The target is the metal-sulfur cluster assembly factor.

Target sequence: MGEEAKGEEAIRKAIMEALSSVKDPEFGVDIVNLGLIYGVDIDIATKKANIRITMTTPTCPFAGQILMDVQEKLEKIEELDEIHVELVWDPPWSADMMSEEAKTMLGAL

Starting binder sequence: QDYTFYNFYQFAYYYILRRLRDEGASEEEIEEFAEEAATIAYERGGNRNFYRVFKRIFREFLRRFRRRR

Computed backbone of the complex, before any changes:
């Protein structure tokens, strides 16, 4: 395992921890457990990351708050020079994308 | 309606509200700034670069807003 692979793993952990601290106010569940994170791409050589995020509906009334929280949390990651947040809508989010932990907490299967 | 732009406008509105409400901006000024800044940032930065471009545009708007006071 090279130094870059270990560095990428640490950065990925930091990103996921930051995203796990962001809650969707409608569900009271963090956006990672809610299944809103479709991907995280890290380029160690350029210190850039791209995060692909969706919303539970395309017209989510809390989108501004969620996106601001995401931006503020990710900006604190010192190992990265540039972080991109990309909104994606395919596939559309569904409750089946929630973690088993989240489904249990909300009483959904 | 463009769902990506709609969500980016929501971000722009809350970003500006939090920073300009205490500086005396009216609700109409905040909405106008949000619409203009989000439109320009989305046009120039697209989906991936919206936030970076928006923050740069916001700093320019902030300087103009304060000069008019």
């Amino acid at each position: 395992m090279g130094e870059e692979a270990k560095g990428e793993e640490a950065i990925r952990k930091a990103i996921m921890e930051a995203l796990s601290s962001v809650k969707d106010p409608e569900f009271g569940v963090d956006i990672v457990n809610l299944g809103l994170i479709y991907g995280v791409d890290i380029d160690i050589a350029t210190k850039k990351a791209n995060i692909r995020i969706t919303m539970t509906t395309p017209t989510c009334p809390f989108a501004g708050q969620i996106l601001m929280d995401v931006q503020e949390k990710l900006e604190k990651i010192e190992e990265l020079d540039e972080i991109h947040v990309e909104l994606v809508w395919d596939p559309p989010w569904s409750a089946d994308m929630m973690s088993e932990e989240a489904k249990t907490m909300l009483g959904a299967l | 309606q463009d769902y990506t732009f709609y969500n980016f406008y929501q971000f722009a509105y809350y970003y500006i509200l939090r920073r300009l409400r205490d500086e005396g901006a009216s609700e109409e000024e905040i909405e106008e700034f949000a619409e203009e800044a989000a439109t320009i940032a989305y046009e120039r930065g697209g989906n991936r670069n919206f936030y970076r471009v928006f923050k740069r545009i916001f700093r320019e708007f902030l300087r103009r807003f304060r000069r008019r006071r």

All structures and effects on binding described here were computed, and none has been tested by experiment.

## Step 1: Positions 7 and 52

The binder changes Asn7Leu and Arg52Val decreased predicted affinity. In helix 1, Leu7 kept the asparagine's packing against target Ala63, Leu87 and Trp89 but could not hydrogen-bond to the Pro58 backbone. In helix 3, Val52 traded a salt bridge with target Glu82 for packing on Glu82 and His84. Either change could have been responsible, and the starting design remained the running best.

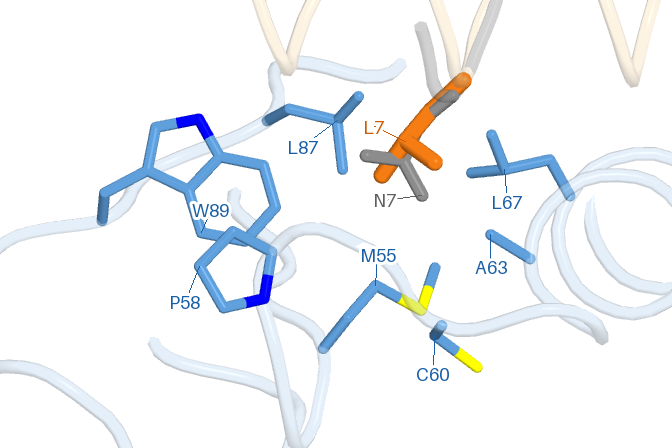
Asn7Leu is shown near target Pro58, Ala63 and Trp89, with the old side chain gray, the new one orange and target residues blue. The close-ups each come from a single predicted structure, whose polar contacts are dashed; the text goes by what most predictions agree on, which may be fewer bonds.

## Step 2: Positions 10, 11 and 15

With Gln10His, Phe11Val and Tyr15His, predicted affinity decreased sharply, and the binder could not be placed reliably. Gln10 and Tyr15 had only grazed the target, whereas Phe11 had rested on target Leu67 and Met68. Losing that ring's nonpolar surface was a plausible cause.

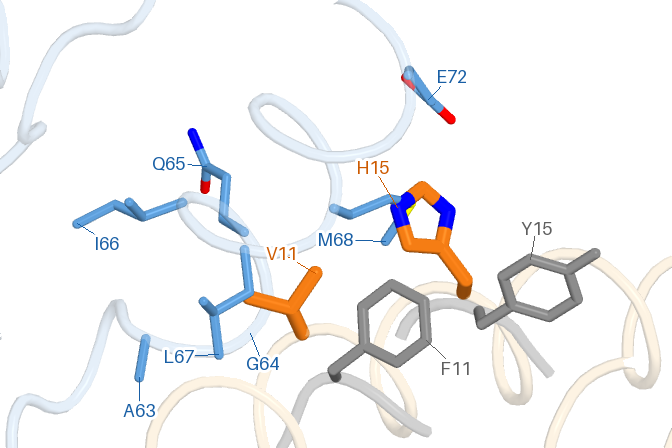
Phe11Val and Tyr15His are overlaid on the earlier pose near target Leu67 and Met68.

## Step 3: Positions 47, 48 and 55

Asn47His, Arg48Leu and Lys55Asn brought a large decrease in predicted affinity and left the pose uncertain. In the binder's loop, Asn47 had hydrogen-bonded to the backbone of target Leu87, and Arg48 had paired with target Glu86. Binder Lys55 had paired with target Glu75, so two complementary charges vanished together.

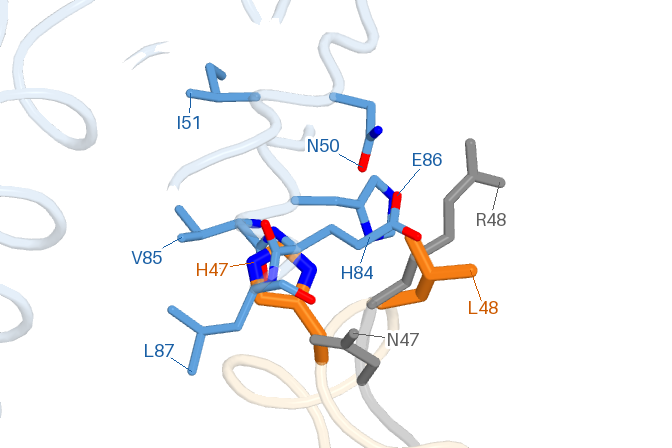
Asn47His and Arg48Leu are overlaid on the earlier pose beside target His84, Glu86 and Leu87.

## Step 4: Positions 4 and 48

Predicted affinity decreased steeply with Thr4Phe and Arg48Asn, and no dependable complex emerged. Thr4 had packed on target Leu87 and hydrogen-bonded to Trp89, a bond that a phenyl ring cannot supply. Neutral Asn48 could not replace the salt bridge to target Glu86.

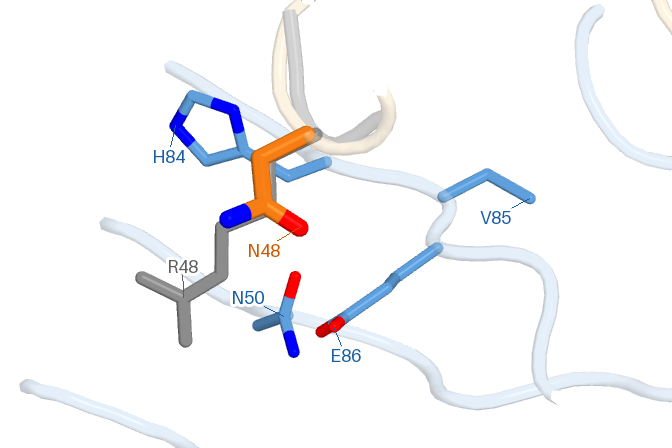
Arg48Asn is overlaid on the earlier pose near target Asn50, His84 and Glu86.

## Step 5: Positions 3 and 55

Tyr3Phe and Lys55Arg left predicted affinity about the same and were not retained. Phe3 lost contact with target Thr59 but still lay against Pro58 and Trp89, while Arg55 preserved the salt bridge to target Glu75. The ring and the positive charge apparently mattered more than the exact residues.

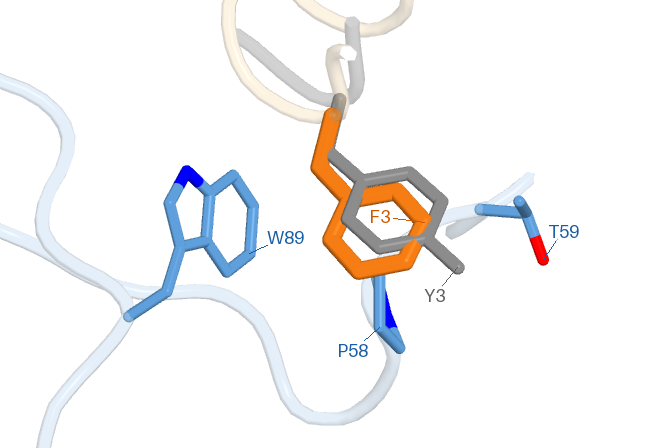
Tyr3Phe is shown with target Pro58, Thr59 and Trp89.

## Step 6: Positions 11 and 52

Phe11Thr with Arg52Ala greatly decreased predicted affinity, leaving the binding mode unresolved. Small, polar threonine was probably a poor cover for target Leu67 and Met68, although alanine also removed the charge that had paired with target Glu82.

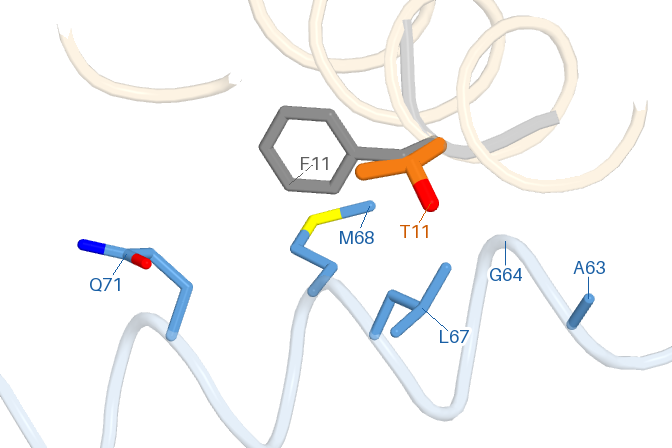
Phe11Thr is overlaid on the earlier pose near target Leu67, Met68 and Gln71.

## Step 7: Positions 15, 47 and 48

A large decrease in predicted affinity followed Tyr15Leu, Asn47His and Arg48Lys, with no trustworthy pose. Lysine kept a positive charge for target Glu86, so loop charge alone did not rescue this combination. Histidine may have missed the hydrogen bond from Asn47 to the target backbone, while Tyr15 had contributed little direct contact.

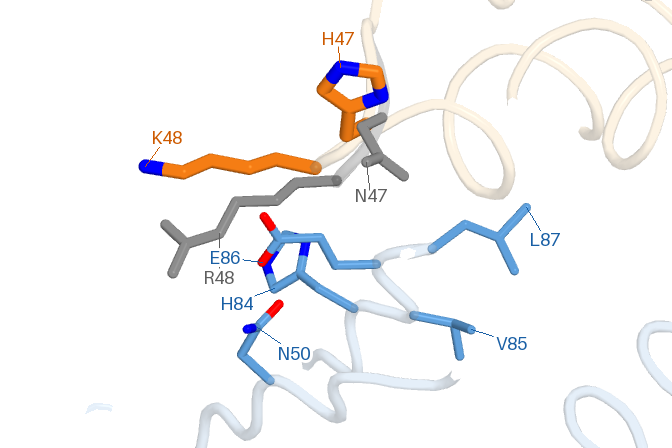
Asn47His and Arg48Lys are overlaid on the earlier pose beside target Glu86 and Leu87.

## Step 8: Positions 8 and 51

Phe8Ile and Tyr51Gln decreased predicted affinity markedly and gave no reliable placement. Phe8 had packed on target Leu87, and Tyr51 on target Leu67, Gln71 and Val85. Two rings thus left a largely nonpolar patch between a target helix and strand, and polar glutamine seemed ill suited to it.

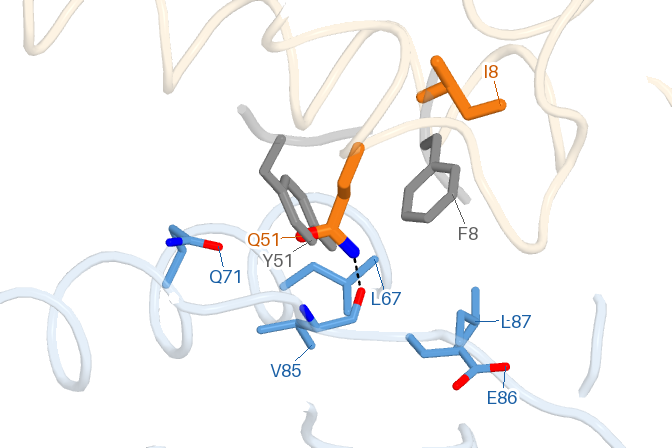
Tyr51Gln and Phe8Ile are shown with target Leu67, Gln71, Val85 and Leu87.

## Step 9: Positions 3, 15 and 51

Under Tyr3Leu, Tyr15Thr and Tyr51Ser, predicted affinity decreased heavily and the pose was again doubtful. Serine was likely too small and polar to cover target Leu67 and Val85, but the simultaneous loss of the ring against target Pro58 and Trp89 prevented a single attribution.

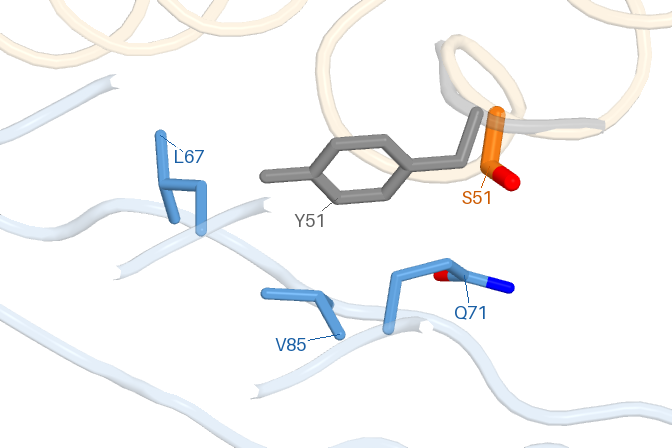
Tyr51Ser is overlaid on the earlier pose near target Leu67, Gln71 and Val85.

## Step 10: Positions 3, 8 and 11

Tyr3Trp, Phe8Tyr and Phe11Leu also produced a large decrease in predicted affinity, without a credible pose. Although chemically conservative, they added bulk near target Trp89, introduced a hydroxyl near Leu87 and removed the ring from Leu67 and Met68. Shape may have mattered as much as hydrophobicity.

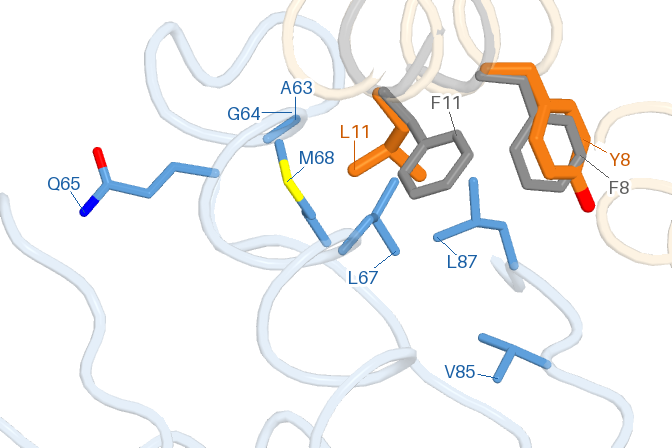
Phe11Leu and Phe8Tyr are overlaid on the earlier pose near target Leu67, Met68 and Leu87.

## Step 11: Positions 6, 7 and 52

Tyr6Leu, Asn7Ala and Arg52Leu increased predicted affinity, and this design became the running best. Leu6 gave up contact with target Thr59, Ala7 only brushed the target, and Leu52 packed on target Glu82 without a salt bridge. Meanwhile, binder Phe8 shifted from target Leu87 to Leu67, and binder Gln10 gained a hydrogen bond to the target Gly64 backbone.

A smaller residue at position 7 may have let helix 1 settle differently, though no change was isolated. The hydrogen bond and salt bridge lost both here and in step 1 were evidently dispensable.

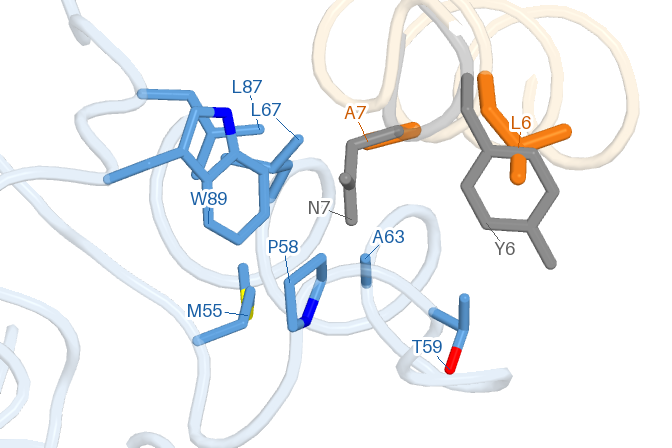
Asn7Ala and Tyr6Leu are shown near target Pro58, Thr59, Ala63 and Leu87.

## Step 12: Positions 14 and 51

Predicted affinity increased with Tyr14Glu and Tyr51Phe, and both were carried forward. In the preceding design, Tyr51 had hydrogen-bonded to target Glu75. Lacking the hydroxyl, Phe51 packed on target Leu67, Gln71 and Val85, plausibly a better setting for a ring, and binder Phe8 regained target Leu87. Glu14 kept contact with target Met68 but lost Gln65, which offered no clear explanation for the gain.

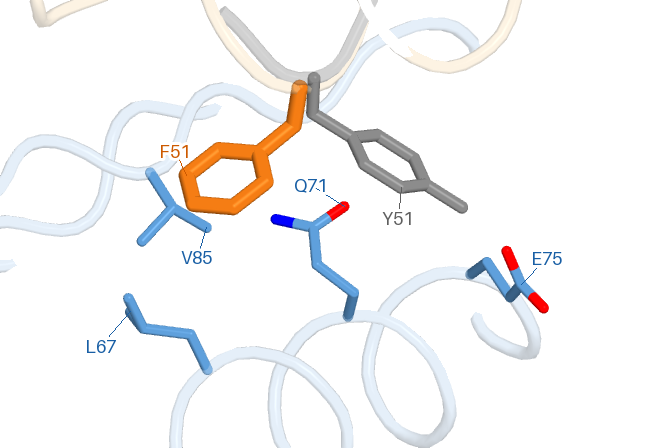
Tyr51Phe is shown among target Leu67, Gln71, Glu75 and Val85.

## Step 13: Positions 47 and 55

Asn47Arg and Lys55Glu sharply decreased predicted affinity and left no convincing pose. Glu55 put a negative charge where lysine had paired with target Glu75, probably causing repulsion. The long arginine may also have failed to reproduce the short reach of Asn47 to the target Leu87 backbone.

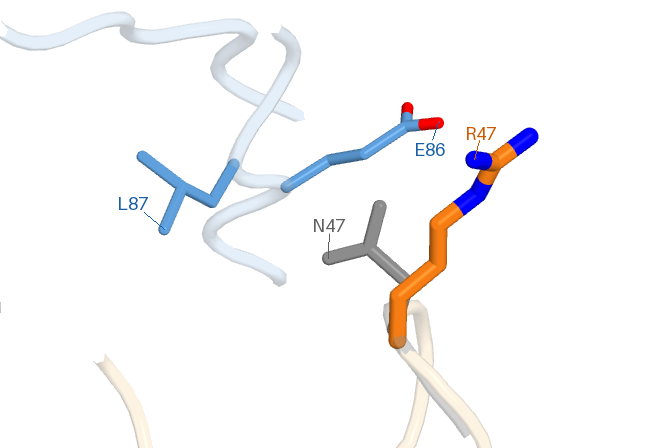
Asn47Arg is shown beside target Glu86 and Leu87.

## Step 14: Positions 3, 10 and 52

Together, Tyr3Trp, Gln10Met and Leu52Phe decreased predicted affinity. Met10 packed on target Pro61 and Ala63 but lost the glutamine's hydrogen bonds to the Ala63 and Gly64 backbone, suggesting that this spot favored a polar group. Trp3 also lost target Thr59, and Phe52 made no lasting contact in place of the leucine's packing on target Glu82.

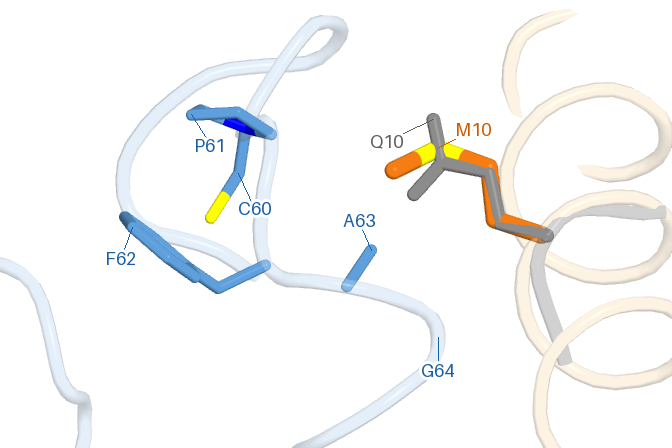
Gln10Met is shown along the target segment from Cys60 to Gly64.

## Step 15: Positions 10 and 18

Predicted affinity was essentially unchanged by Gln10Ser and Arg18Tyr, and neither was kept. Unlike methionine, Ser10 retained a hydrogen bond to the target Gly64 backbone. Tyr18 exchanged salt bridges with target Asp69 and Glu72 for packing on Met68, which may have offset their loss.

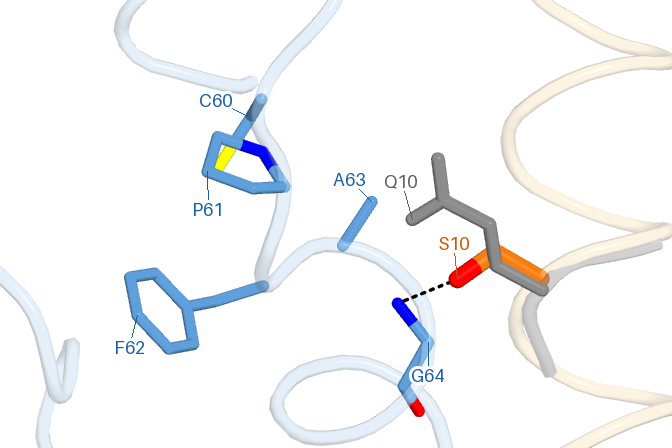
Gln10Ser is shown beside target Cys60, Ala63 and Gly64.

## Step 16: Positions 8 and 11

Phe8Ile combined with Phe11Tyr caused a large decrease in predicted affinity. Ile8 lost steady contact with target Leu67 and Leu87, perhaps because its short, branched shape could not reach them. Tyr11 stayed on target Leu67 and Met68 but lost Gln71. Farther away, binder Arg48 lost its backbone hydrogen bond with target His84.

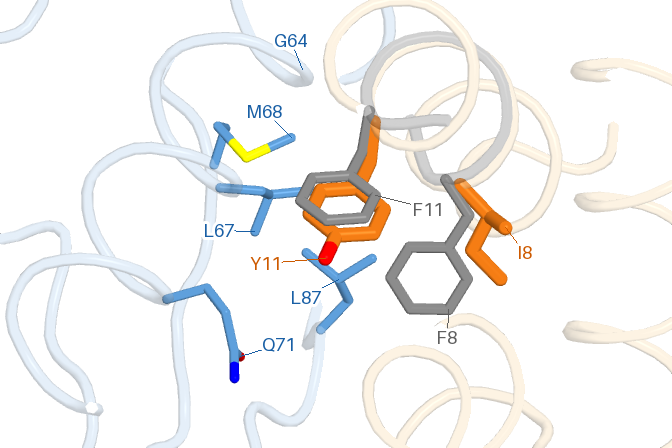
Phe11Tyr and Phe8Ile are shown with target Leu67, Met68, Gln71 and Leu87.

## Step 17: Positions 18, 26 and 51

With Arg18Lys, Ser26Thr and Phe51Ile, predicted affinity increased, giving a new running best. Lys18 lost target Asp69 but kept the Glu72 salt bridge and packed on Met68. Ile51 released target Leu67 while holding Gln71 and Val85, so an aromatic ring was not required there. Position 26, in a loop, had no steady target contact before or after.

Binder Gln10 added a hydrogen bond to the target Cys60 backbone, and binder Glu14 gained packing on target Gly64 and Gln65. Helix 1 may have seated better, though no single change could be credited.

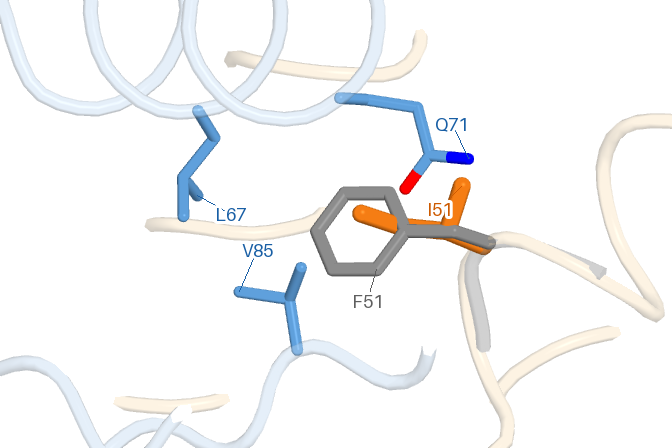
Phe51Ile is shown with target Leu67, Gln71 and Val85.

## Step 18: Positions 7 and 47

Ala7Phe and Asn47Trp greatly decreased predicted affinity, and the complex could not be modeled with confidence. Phenylalanine probably crowded the space that alanine had occupied near target Ala63 and Leu87. Bulky tryptophan also replaced the amide that had bonded to the target Leu87 backbone.

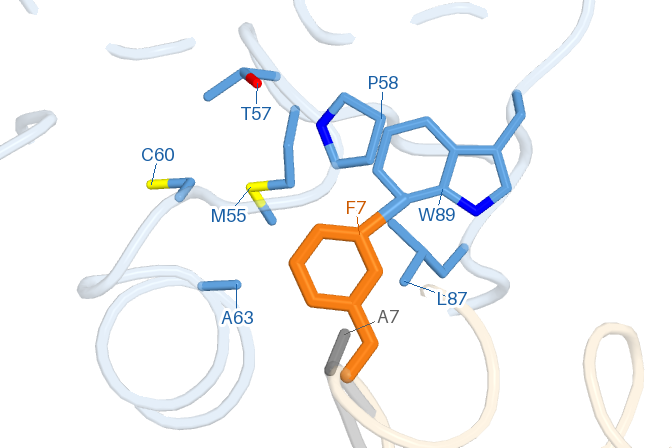
Ala7Phe is shown among target Pro58, Ala63, Leu87 and Trp89.

## Step 19: Positions 8, 52 and 65

Phe8Leu, Leu52Lys and Phe65Trp made little difference to predicted affinity and were not adopted. Leu8 lost target Leu67 but, unlike isoleucine in step 16, still reached Leu87. Lys52 traded packing on target His84 for a salt bridge with Glu82. Neither side chain at binder position 65 engaged the target steadily.

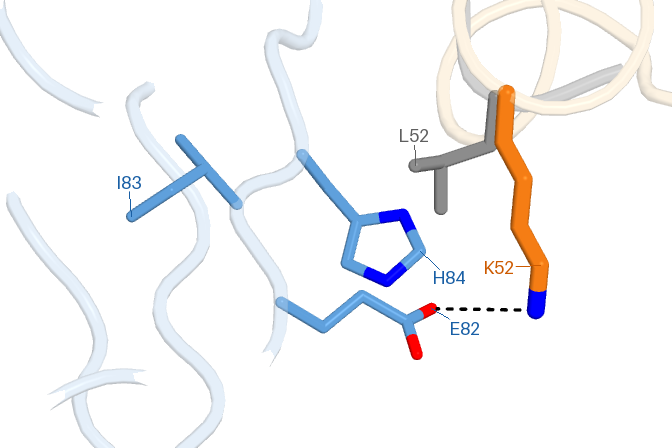
Leu52Lys is shown beside target Glu82, Ile83 and His84.

## What the predictions favored

The best design overall came from step 17, with a confidently modeled interface and a large increase in predicted affinity over the start. It carried Tyr6Leu, Asn7Ala, Tyr14Glu, Arg18Lys, Ser26Thr, Tyr51Ile and Arg52Leu.

Final binder sequence: QDYTFLAFYQFAYEYILKRLRDEGATEEEIEEFAEEAATIAYERGGNRNFILVFKRIFREFLRRFRRRR

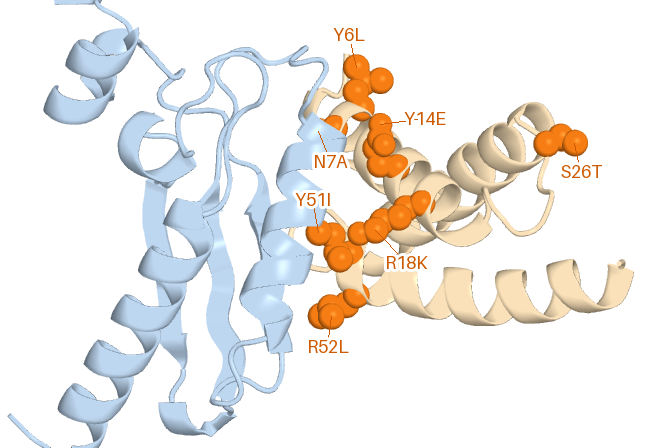
The final complex is shown with the target pale blue, the binder pale orange and side chains that differ from the start as orange spheres.

The predictions favored a nonpolar center: binder Phe11 on target Leu67 and Met68, phenylalanine or leucine at position 8 on target Leu87, and isoleucine or phenylalanine at position 51 on target Val85. Along helix 1, they favored tyrosine or phenylalanine at position 3 against target Pro58 and Trp89, Thr4 bonded to Trp89, a small residue at position 7, and glutamine or serine at position 10 for the target backbone. Binder Asn47 and Arg48 held the target strand from His84 to Leu87. Positive charges suited position 55, facing target Glu75, and position 18, facing Glu72, while position 52 accepted leucine or lysine.

Although changes were always tested in combination, the predictions argued against replacing binder Phe11, Asn47 or Arg48, and against bulk at position 7, isoleucine at 8, polar glutamine or serine at 51, and loss of the positive charge at 55.